# Shaping an antibody Fv against a DUF5666 domain

The starting design is an antibody Fv that rests both chains on a DUF5666 domain-containing protein from Planctomycetota. All structures and binding effects here are computed estimates, and none has been tested by experiment.

Target: MPLPIAGEVEVTVTGSAPVSIHGDLYADLSVMVPGDEASTRTRVPVHVLPVGADGKHHLPGPGDRLVLRVLLGQVDGVRTPD

Starting design: VH: DVQLQESGPSLVKPSQTLSLTCSVTGDSVTRNAWSWIRKFPGNRLEYMGYVLPDGSAVYNPSLKSRISITRDTSKNQYYLDLNSVTTEDTATYYCANVRLDYWGQGTLVTVSA VL: DIVLTQSPATLSVTPGNSVSLSCRASQSIFTNLHWYQQKSHESPRLLIKYTSELESGIPSRFRGRGRGTRFRLSINSVETEDFGMYFCQQHLEEFSTFGGGTKLEIK

The two are predicted to dock like this:
Amino acid sequence: MPLPIAGEVEVTVTGSAPVSIHGDLYADLSVMVPGDEASTRTRVPVHVLPVGADGKHHLPGPGDRLVLRVLLGQVDGVRTPD
Amino acid sequence: DVQLQESGPSLVKPSQTLSLTCSVTGDSVTRNAWSWIRKFPGNRLEYMGYVLPDGSAVYNPSLKSRISITRDTSKNQYYLDLNSVTTEDTATYYCANVRLDYWGQGTLVTVSA
Amino acid sequence: DIVLTQSPATLSVTPGNSVSLSCRASQSIFTNLHWYQQKSHESPRLLIKYTSELESGIPSRFRGRGRGTRFRLSINSVETEDFGMYFCQQHLEEFSTFGGGTKLEIK
């Protein structure tokens, strides 16, 4: 599994898909970790994704860069790179 | 800042391979994802495909049997190869980053006998 | 295969008036719809990303809205430099498509 067990990692998004689970919206993200051989999939709630310049959450598209905060092998925070 | 420049032939004969080069300055070809787009006569745009930071590529299914997008990291360039062209491949070809906020100037390629 | 249908194909407007251009997706693309302007003999220019995020350097008279399958680009008080082709583009999953374009011409 290419995501670290803990810490922050900058990734490039390779795809997104919205998923609704009992009325809650999630993003299934495919991401590429630097130096990795393949995309990794992860699911995050849409409301933790960075807010765009328009004040809204958007599903990241291919080519977008994100910093994922990982705890115990799971993403618990997302921000844009500086 | 980031600049992209297409180069290659302006005329290609049917059944040949169309080969184009995109030279990238202001960014590394290995750091981001880079794409090829074409505009047909009549102003229709087609997203042809892109190469990812690991060197793998994603292709338009309508072109998948004929298209190859590759890169040369030492020259900071990436390439389009489109095999078995017909007159329907006549278009202006653009290189761009995958997010399409940086575009080359475009190069017209005519496929004609 | 996500098809984007733009309408109208051509829109004639007197400078100073406002217009709205339509883009409809064949299936939901959430907010992953982007707008481009292309003037004669120029490369496309990104105007709006993610439905409503105005790109840096683009005049505030451009505004986008929509969600899911229906999207609009509005130009408030059209200026003479605004005429040209306008394209919508989606990129949510790995594959991207463009709309057929709307020609904005000065009446």
């Amino acid at each position: 599994m290419p995501l670290p067990i803990a810490g922050e990692v900058e990734v490039t998004v390779t795809g997104s898909a919205p998923v609704s689970i009992h009325g809650d919206l999630y993003a299934d993200l495919s991401v590429m970790v630097p130096g990795d051989e393949a995309s990794t999939r992860t699911r995050v709630p849409v409301h933790v994704l960075p807010v765009g310049a328009d004040g809204k959450h958007h599903l990241p598209g291919p080519g977008d860069r994100l910093v994922l905060r990982v705890l115990l092998g799971q993403v618990d925070g997302v921000r844009t790179p500086d | 800042d980031v600049q992209l420049q297409e180069s290659g032939p302006s005329l290609v004969k049917p059944s040949q391979t169309l080969s184009l080069t995109c030279s990238v300055t202001g960014d590394s070809v290995t750091r981001n994802a880079w794409s090829w787009i074409r505009k047909f006569p009549g102003n229709r745009l087609e997203y042809m495909g892109y190469v990812l930071p690991d060197g793998s590529a994603v292709y338009n299914p309508s072109l998948k049997s004929r298209i190859s997008i590759t890169r040369d990291t030492s020259k900071n360039q990436y390439y389009l190869d489109l095999n078995s062209v017909t007159t329907e491949d006549t278009a202006t070809y653009y290189c761009a980053n995958v997010r399409l906020d940086y575009w080359g100037q475009g190069t017209l390629v005519t496929v004609s006998a | 295969d996500i098809v984007l249908t733009q309408s109208p194909a051509t829109l004639s407007v007197t400078p100073g008036n406002s217009v709205s251009l339509s883009c409809r997706a064949s299936q939901s693309i959430f907010t992953n719809l982007h707008w481009y302007q292309q003037k004669s003999h120029e490369s496309p220019r990104l105007l709006i990303k993610y439905t409503s995020e105005l790109e840096s350097g683009i005049p505030s008279r451009f505004r986008g809205r929509g969600r899911g399958t229906r999207f609009r680009l509005s130009i408030n008080s059209v200026e003479t430099e605004d005429f040209g082709m306008y394209f919508c583009q989606q990129h949510l999953e790995e594959f991207s498509t463009f709309g057929g374009g709307t020609k904005l011409e000065i009446k």

Numbering is sequential along each chain. Binder residues are marked VH or VL; unmarked residues belong to the target.

VL lies along the target loop from Gly52 to Pro62. VL Phe30 covers Leu25 and Leu59, VL Thr31 and VL Tyr50 meet His58, and VL Leu92 forms a backbone-to-backbone hydrogen bond with Ser16. VH rests on Thr14, Met32, Gly63 and Asp64. Each variant is made from and compared with the working design, the best so far.

## Variant 1

What is the effect of tryptophan in place of VL Phe30?

Prediction: Modelled binding is about the same, so phenylalanine stays. The larger ring keeps Leu25 and Leu59 and also reaches Pro18, without evident benefit.

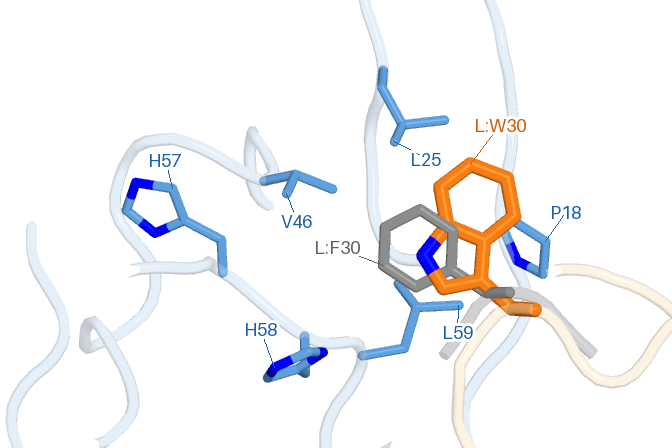
Tryptophan (orange) in place of VL Phe30 (gray), with target residues including Pro18, Leu25 and Leu59 in blue. Dashes in these pictures mark polar contacts in a single prediction; only those that persist from model to model count as bonds in the text.

## Variant 2

What follows from glutamine in place of VH Arg31, histidine in place of both VH Arg99 and VL Glu93, and leucine in place of VL Asn32?

Prediction: Computed binding is far weaker, and no reliable pose emerges. Leucine cannot reproduce a side-chain hydrogen bond from VL Asn32 to the Leu59 backbone, and histidine may not cover Gly63 and Asp64 as VH Arg99 does. Either could contribute.

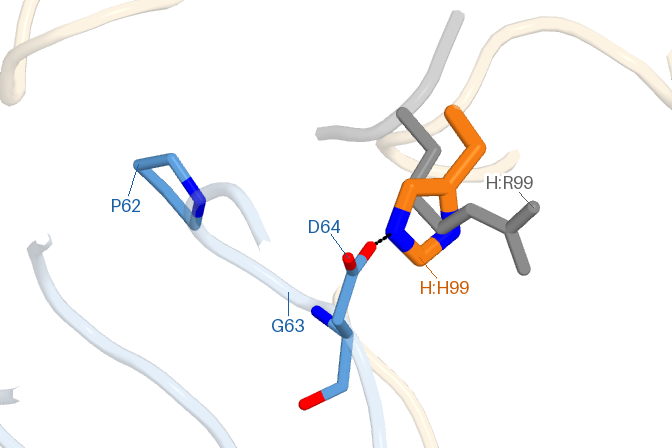
Histidine in place of VH Arg99, with Pro62, Gly63 and Asp64.

## Variant 3

How does asparagine in place of VL Leu92 fare?

Prediction: Expected binding is much weaker, leaving the Fv's placement uncertain. The leucine lies against Leu59 while its backbone bonds to Ser16. Asparagine offers the same backbone groups, so losing the hydrophobic side chain is the likelier cause.

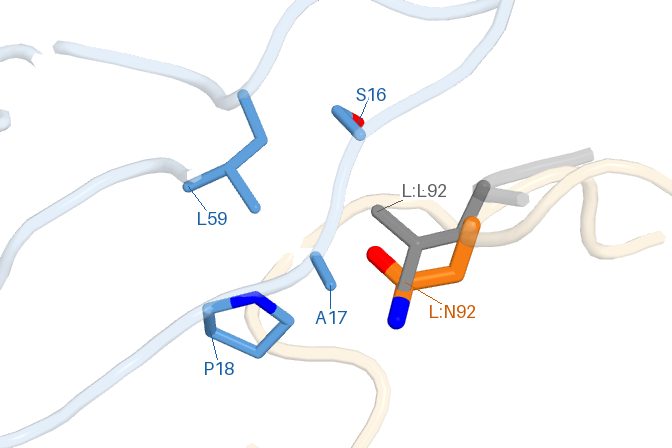
Asparagine in place of VL Leu92, with Ser16, Pro18 and Leu59.

## Variant 4

What happens with tryptophan in place of VL Phe30, arginine in place of VL His91 and glutamine in place of VL Ser96?

Prediction: Predicted binding is stronger, and this becomes the working design. Where histidine only rests on Pro62, VL Arg91 lies against Gly61 and Pro62, hydrogen-bonds to their backbones and forms a salt bridge with Asp64. VL Trp30 trades Leu25 for Pro18, and VL Gln96 grazes Pro62. A long, positive hydrogen-bond donor suits carbonyls beside an acid, so arginine plausibly helps, though it is not tested alone.

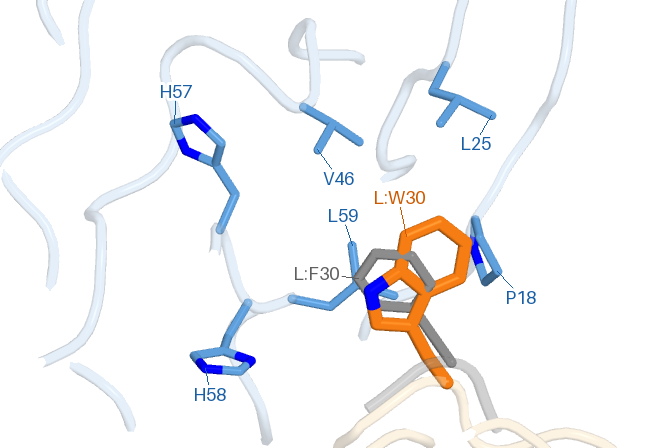
Tryptophan in place of VL Phe30, with Pro18, Leu25 and Leu59.

## Variant 5

What does proline in place of VL Thr31 do?

Prediction: It makes modelled binding far weaker. Proline still touches His58 but, lacking a hydroxyl and a backbone NH, loses the hydrogen bond. VL Trp30 also leaves Pro18 and Leu59 for Lys56, and VL Arg91 loses its bond to Gly61, suggesting that the disturbance spreads.

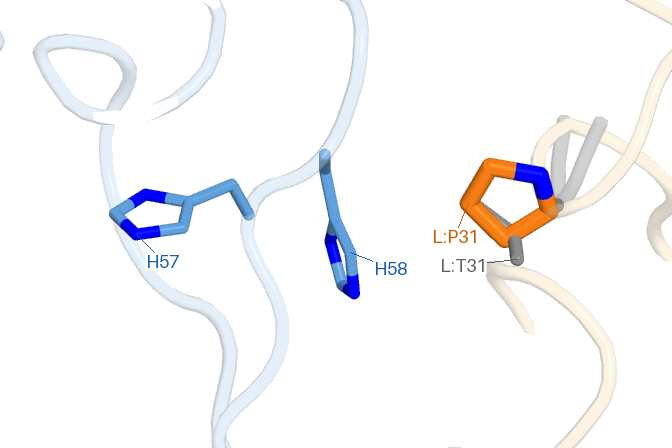
Proline in place of VL Thr31, with His57 and His58.

## Variant 6

How does asparagine in place of VH Asp54 compare?

Prediction: Computed binding is stronger, and the substitution is carried forward. Aspartate rests on Met32, whereas asparagine hydrogen-bonds to the Asp36 backbone. A neutral amide probably suits the acidic loop of Asp36 and Glu37 better than another negative charge. VL Trp30 also picks up Leu25.

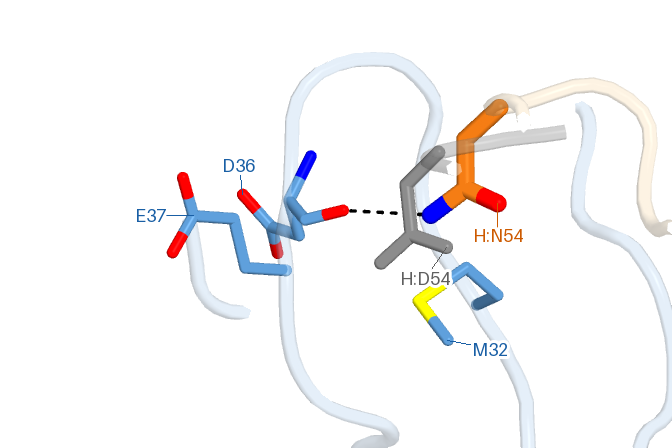
Asparagine in place of VH Asp54, with Met32, Asp36 and Glu37.

## Variant 7

What comes of threonine in place of VH Val98, aspartate in place of VH Arg99 and valine in place of VL Arg91?

Prediction: Binding is predicted to be far weaker. The pose shifts, and none of the new residues holds a steady contact. Valine gives up arginine's backbone bonds and salt bridge, the VH Val98 contact with Gly63 disappears, and the new aspartate may repel Asp64.

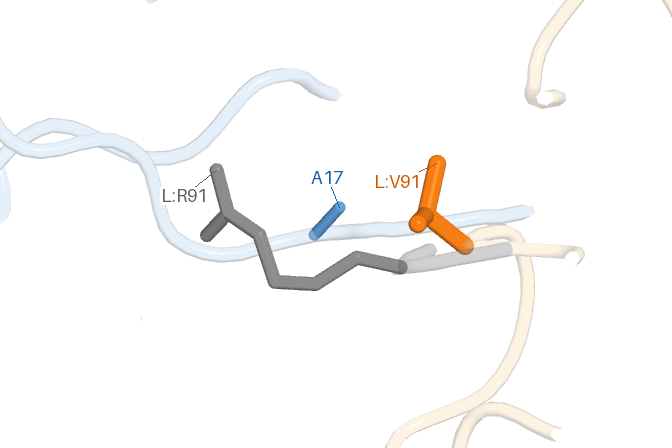
Valine in place of VL Arg91, with Ala17 and the old binder laid onto the new pose.

## Variant 8

What results from arginine in place of VL Trp30, serine in place of VL Thr31, isoleucine in place of VL Tyr50 and threonine in place of VL Ser52?

Prediction: Expected binding is much weaker, with no dependable pose to inspect. In the working design, VL Trp30 covers Pro18, Leu25, Val46 and Leu59, a nonpolar patch probably ill suited to arginine. Isoleucine also removes the ring that meets His58.

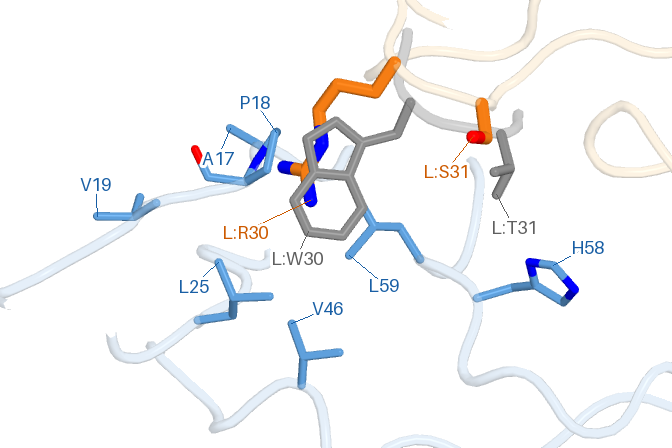
Arginine in place of VL Trp30 and serine in place of VL Thr31, overlaid on the earlier pose, with Pro18, Leu25 and His58.

## Variant 9

What about alanine in place of VH Pro53, leucine in place of VH Ser56, glutamate in place of VL Tyr50 and histidine in place of VL Arg91?

Prediction: Modelled binding is far weaker. Histidine keeps Gly61 and Pro62 but loses the Asp64 salt bridge, glutamate drops tyrosine's bond to the Leu59 backbone, and alanine leaves Thr12. Leucine's new packing against Met32 apparently cannot compensate.

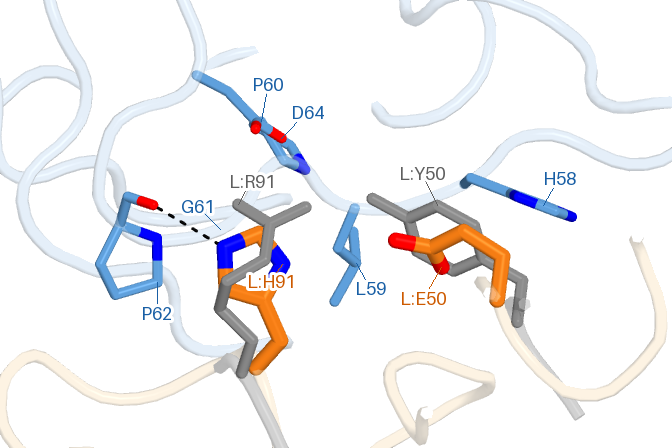
Histidine in place of VL Arg91 and glutamate in place of VL Tyr50, with His58, Pro62 and Asp64.

## Variant 10

How does the design respond to aspartate in place of VH Asn32, glutamine in place of both VH Ala33 and VL Tyr50, and glycine in place of VH Asn54?

Prediction: Its computed binding is weaker. VL Gln50 preserves tyrosine's contacts with His58 and Leu59, so the cost may lie in VH, which loses hydrogen bonds to Arg65 and the Asp36 backbone, along with packing at Thr12 and Thr14.

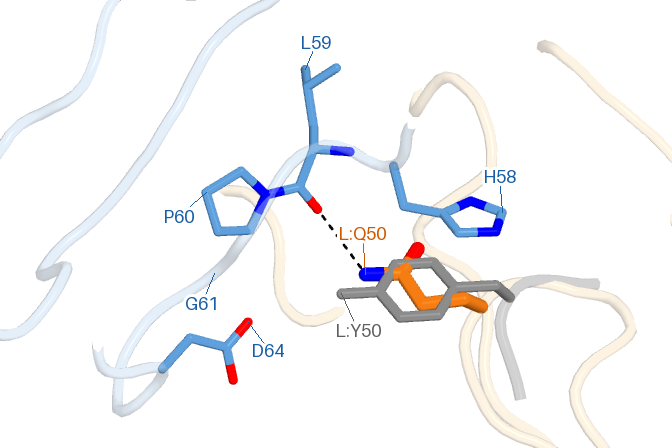
Glutamine in place of VL Tyr50, with His58, Leu59 and Asp64.

## Variant 11

What follows from leucine in place of VH Ser56, tyrosine in place of VL Asn32, glycine in place of VL Tyr50 and serine in place of VL Arg91?

Prediction: Far weaker binding is expected, and the complex cannot be placed with confidence. The replaced VL residues all hold the stretch from His58 to Asp64. Glycine and serine are probably too short to do the same, and the new tyrosine may crowd it.

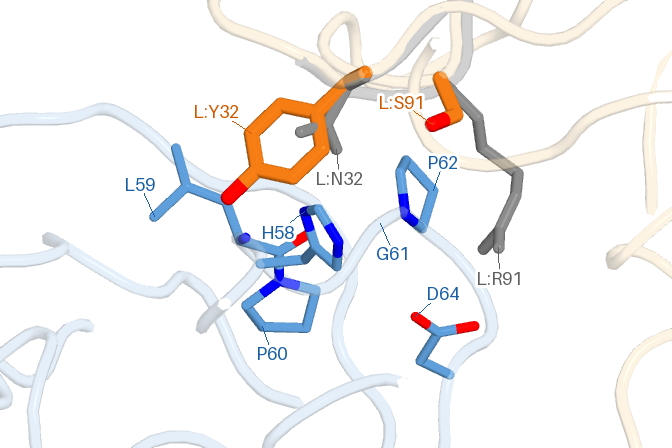
Serine in place of VL Arg91 and tyrosine in place of VL Asn32, overlaid on the earlier pose, with Leu59, Pro62 and Asp64.

## Variant 12

What happens with glutamate in place of VH Arg31, tyrosine in place of VH Arg99 and tryptophan in place of VL Tyr50?

Prediction: Predicted binding is much weaker, without a trustworthy pose. Glutamate should remove the repulsion from Arg65, but the new rings may fit poorly near His58 and Asp64. The cause remains unresolved.

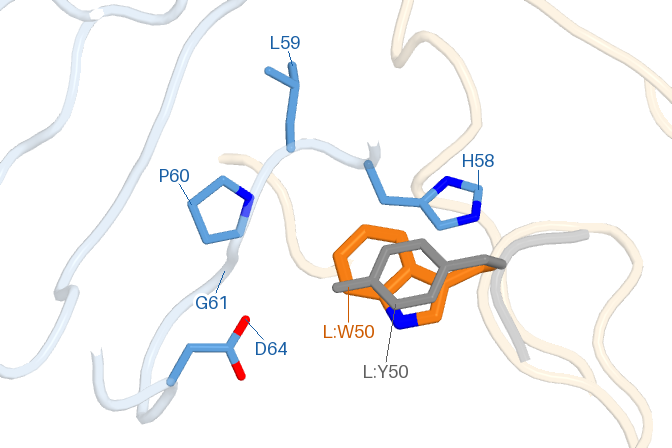
Tryptophan in place of VL Tyr50, with His58, Leu59 and Asp64.

## Variant 13

What is the effect of aspartate in place of VH Arg31, histidine in place of VH Asn54 and tyrosine in place of VL Glu53?

Prediction: Binding is modelled as weaker. Like charges near Arg65 and the target's Asp54 are removed, and the VH Asp31 backbone bonds to Arg65, all seemingly favorable. Histidine, however, exchanges the Asp36 backbone bond for contact with Met32, which may outweigh those gains.

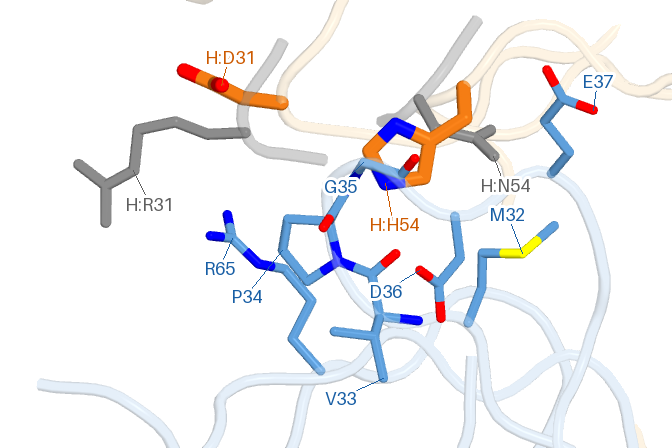
Histidine in place of VH Asn54 and aspartate in place of VH Arg31, with Met32, Asp36 and Arg65.

## Variant 14

What comes of tyrosine in place of VH Pro53, phenylalanine in place of VH Val98, arginine in place of VL Ser52 and isoleucine in place of VL Glu93?

Prediction: Computed binding is far weaker, and no convincing arrangement appears. VH Val98 sits against Gly63, where a ring may lack room, but there are no reliable new contacts to confirm this.

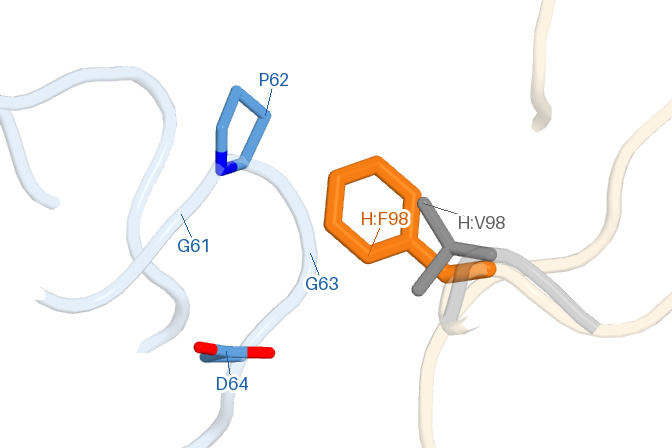
Phenylalanine in place of VH Val98, overlaid on the earlier pose, with Pro62, Gly63 and Asp64.

## Variant 15

What results from phenylalanine in place of both VH Ala33 and VH Pro53, threonine in place of VH Val98 and serine in place of VL Asn32?

Prediction: Stronger binding is predicted, and all four substitutions enter the working design. Where alanine only brushes Gly63, VH Phe33 covers Thr12, Thr14, Met32 and Gly63. VH Phe53 keeps proline's contact with Thr12 and adds Met32, Val33 and Pro34. The rings plausibly help by burying this largely nonpolar surface, though neither is tested alone. VH Thr98 meets Pro62 instead of Gly63, VL Ser32 preserves the Leu59 backbone bond, and VH Asn54 moves its bond from Asp36 to Glu37.

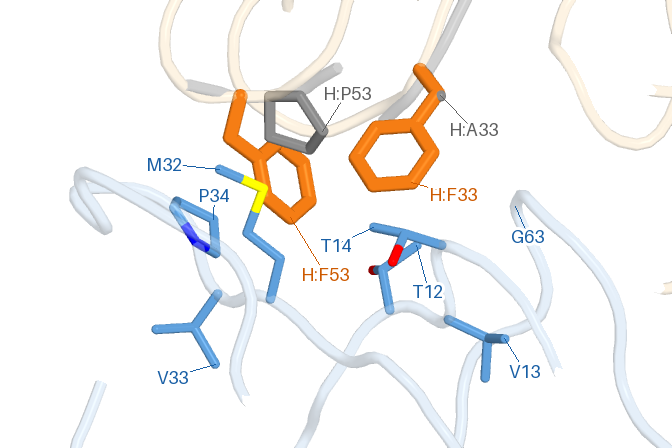
Phenylalanine in place of VH Pro53 and VH Ala33, with Thr12, Met32 and Pro34 and the old binder laid onto the new pose.

## Variant 16

What about serine in place of VH Phe33, arginine in place of VH Asn54, lysine in place of VH Arg99 and leucine in place of VL Ser52?

Prediction: Expected binding is far weaker. Serine gives up the ring's broad packing, and VH Phe53 leaves Met32, Val33 and Pro34, suggesting that the rings support each other. The VH Arg99 salt bridge to Asp64 also goes, as do hydrogen bonds to the target's Glu37 and Asp54.

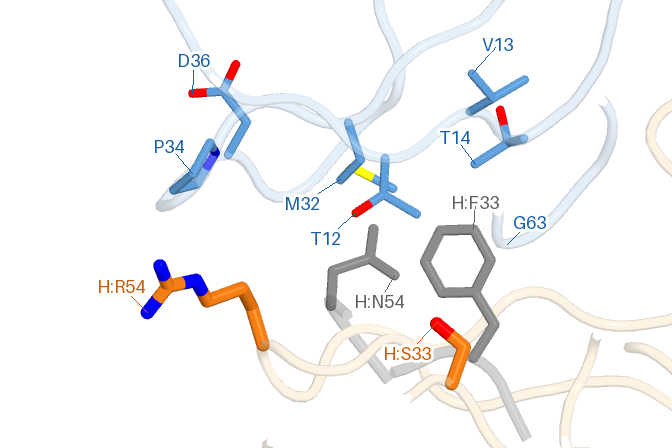
Serine in place of VH Phe33 and arginine in place of VH Asn54, with Thr12, Met32 and Pro34.

## Variant 17

How does the design fare with arginine in place of VH Phe53, serine in place of VL Tyr50, methionine in place of VL Glu53 and threonine in place of VL Leu92?

Prediction: Its modelled binding is much weaker. Arginine gains hydrogen bonds to Thr12 and the backbones of Met32 and Val33, but the VL losses seem to dominate. Serine lacks tyrosine's bond to Asp64, threonine only skims Ser16 and Leu59, and VL Ser32 releases Leu59.

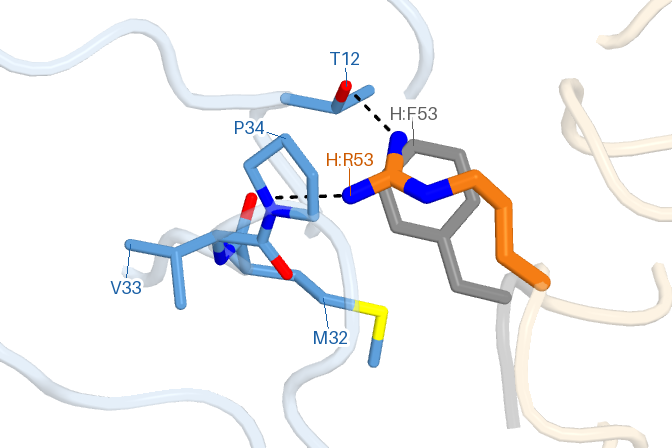
Arginine in place of VH Phe53, with Thr12, Met32, Val33 and Pro34.

## Variant 18

What happens with valine in place of VH Thr30, glutamine in place of VH Phe33 and phenylalanine in place of VL Tyr50?

Prediction: Binding is computed to be far weaker, and the pose is uncertain. The variant removes both a ring covering Thr12, Thr14 and Met32 and the tyrosine hydroxyl that can bond to Asp64. Either loss could matter.

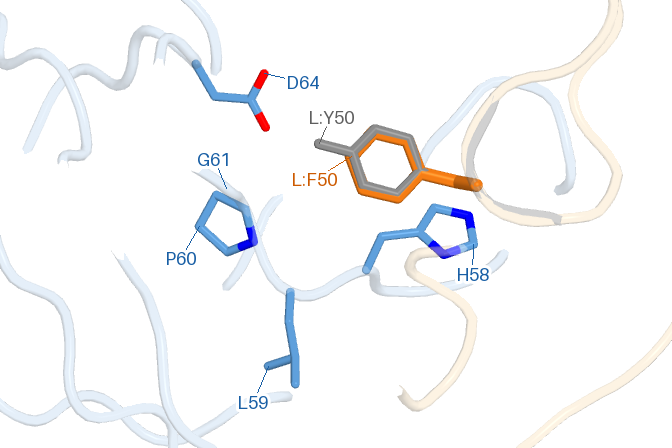
Phenylalanine in place of VL Tyr50, overlaid on the earlier pose, with His58 and Asp64.

## What the target wants

The best design is variant 15, which also carries the substitutions of variants 4 and 6. Its predicted binding is far stronger than the starting design's, and its interface is modelled with confidence.

Final design: VH: DVQLQESGPSLVKPSQTLSLTCSVTGDSVTRNFWSWIRKFPGNRLEYMGYVLFNGSAVYNPSLKSRISITRDTSKNQYYLDLNSVTTEDTATYYCANTRLDYWGQGTLVTVSA VL: DIVLTQSPATLSVTPGNSVSLSCRASQSIWTSLHWYQQKSHESPRLLIKYTSELESGIPSRFRGRGRGTRFRLSINSVETEDFGMYFCQQRLEEFQTFGGGTKLEIK

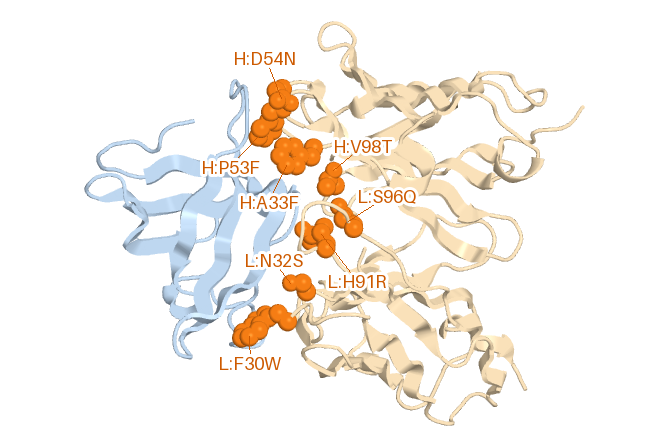
The final complex, with the target pale blue, the binder pale orange and side chains that differ from the start as orange spheres.

On VH, the predictions favor phenylalanines at positions 33 and 53, joining VH Leu52 over the surface around Met32, and a neutral amide at position 54 beside the acidic loop. They favor arginines at VH 99 and VL 91, both paired with Asp64.

On VL, they favor an aromatic ring at position 30 and leucine at 92 against Leu59, small hydrogen-bonding residues at 31 and 32 for His58 and the Leu59 backbone, and tyrosine at 50 spanning His58 and Asp64.

The clearest things to avoid, each tested alone, are proline at VL 31, asparagine at VL 92 and aspartate at VH 54. Every variant replacing VL Tyr50, VL Arg91, VH Phe33 or VH Arg99 also has weaker predicted binding, though always alongside other substitutions. Overall, the predictions favor covering the nonpolar patches while preserving the polar network from His58 to Asp64.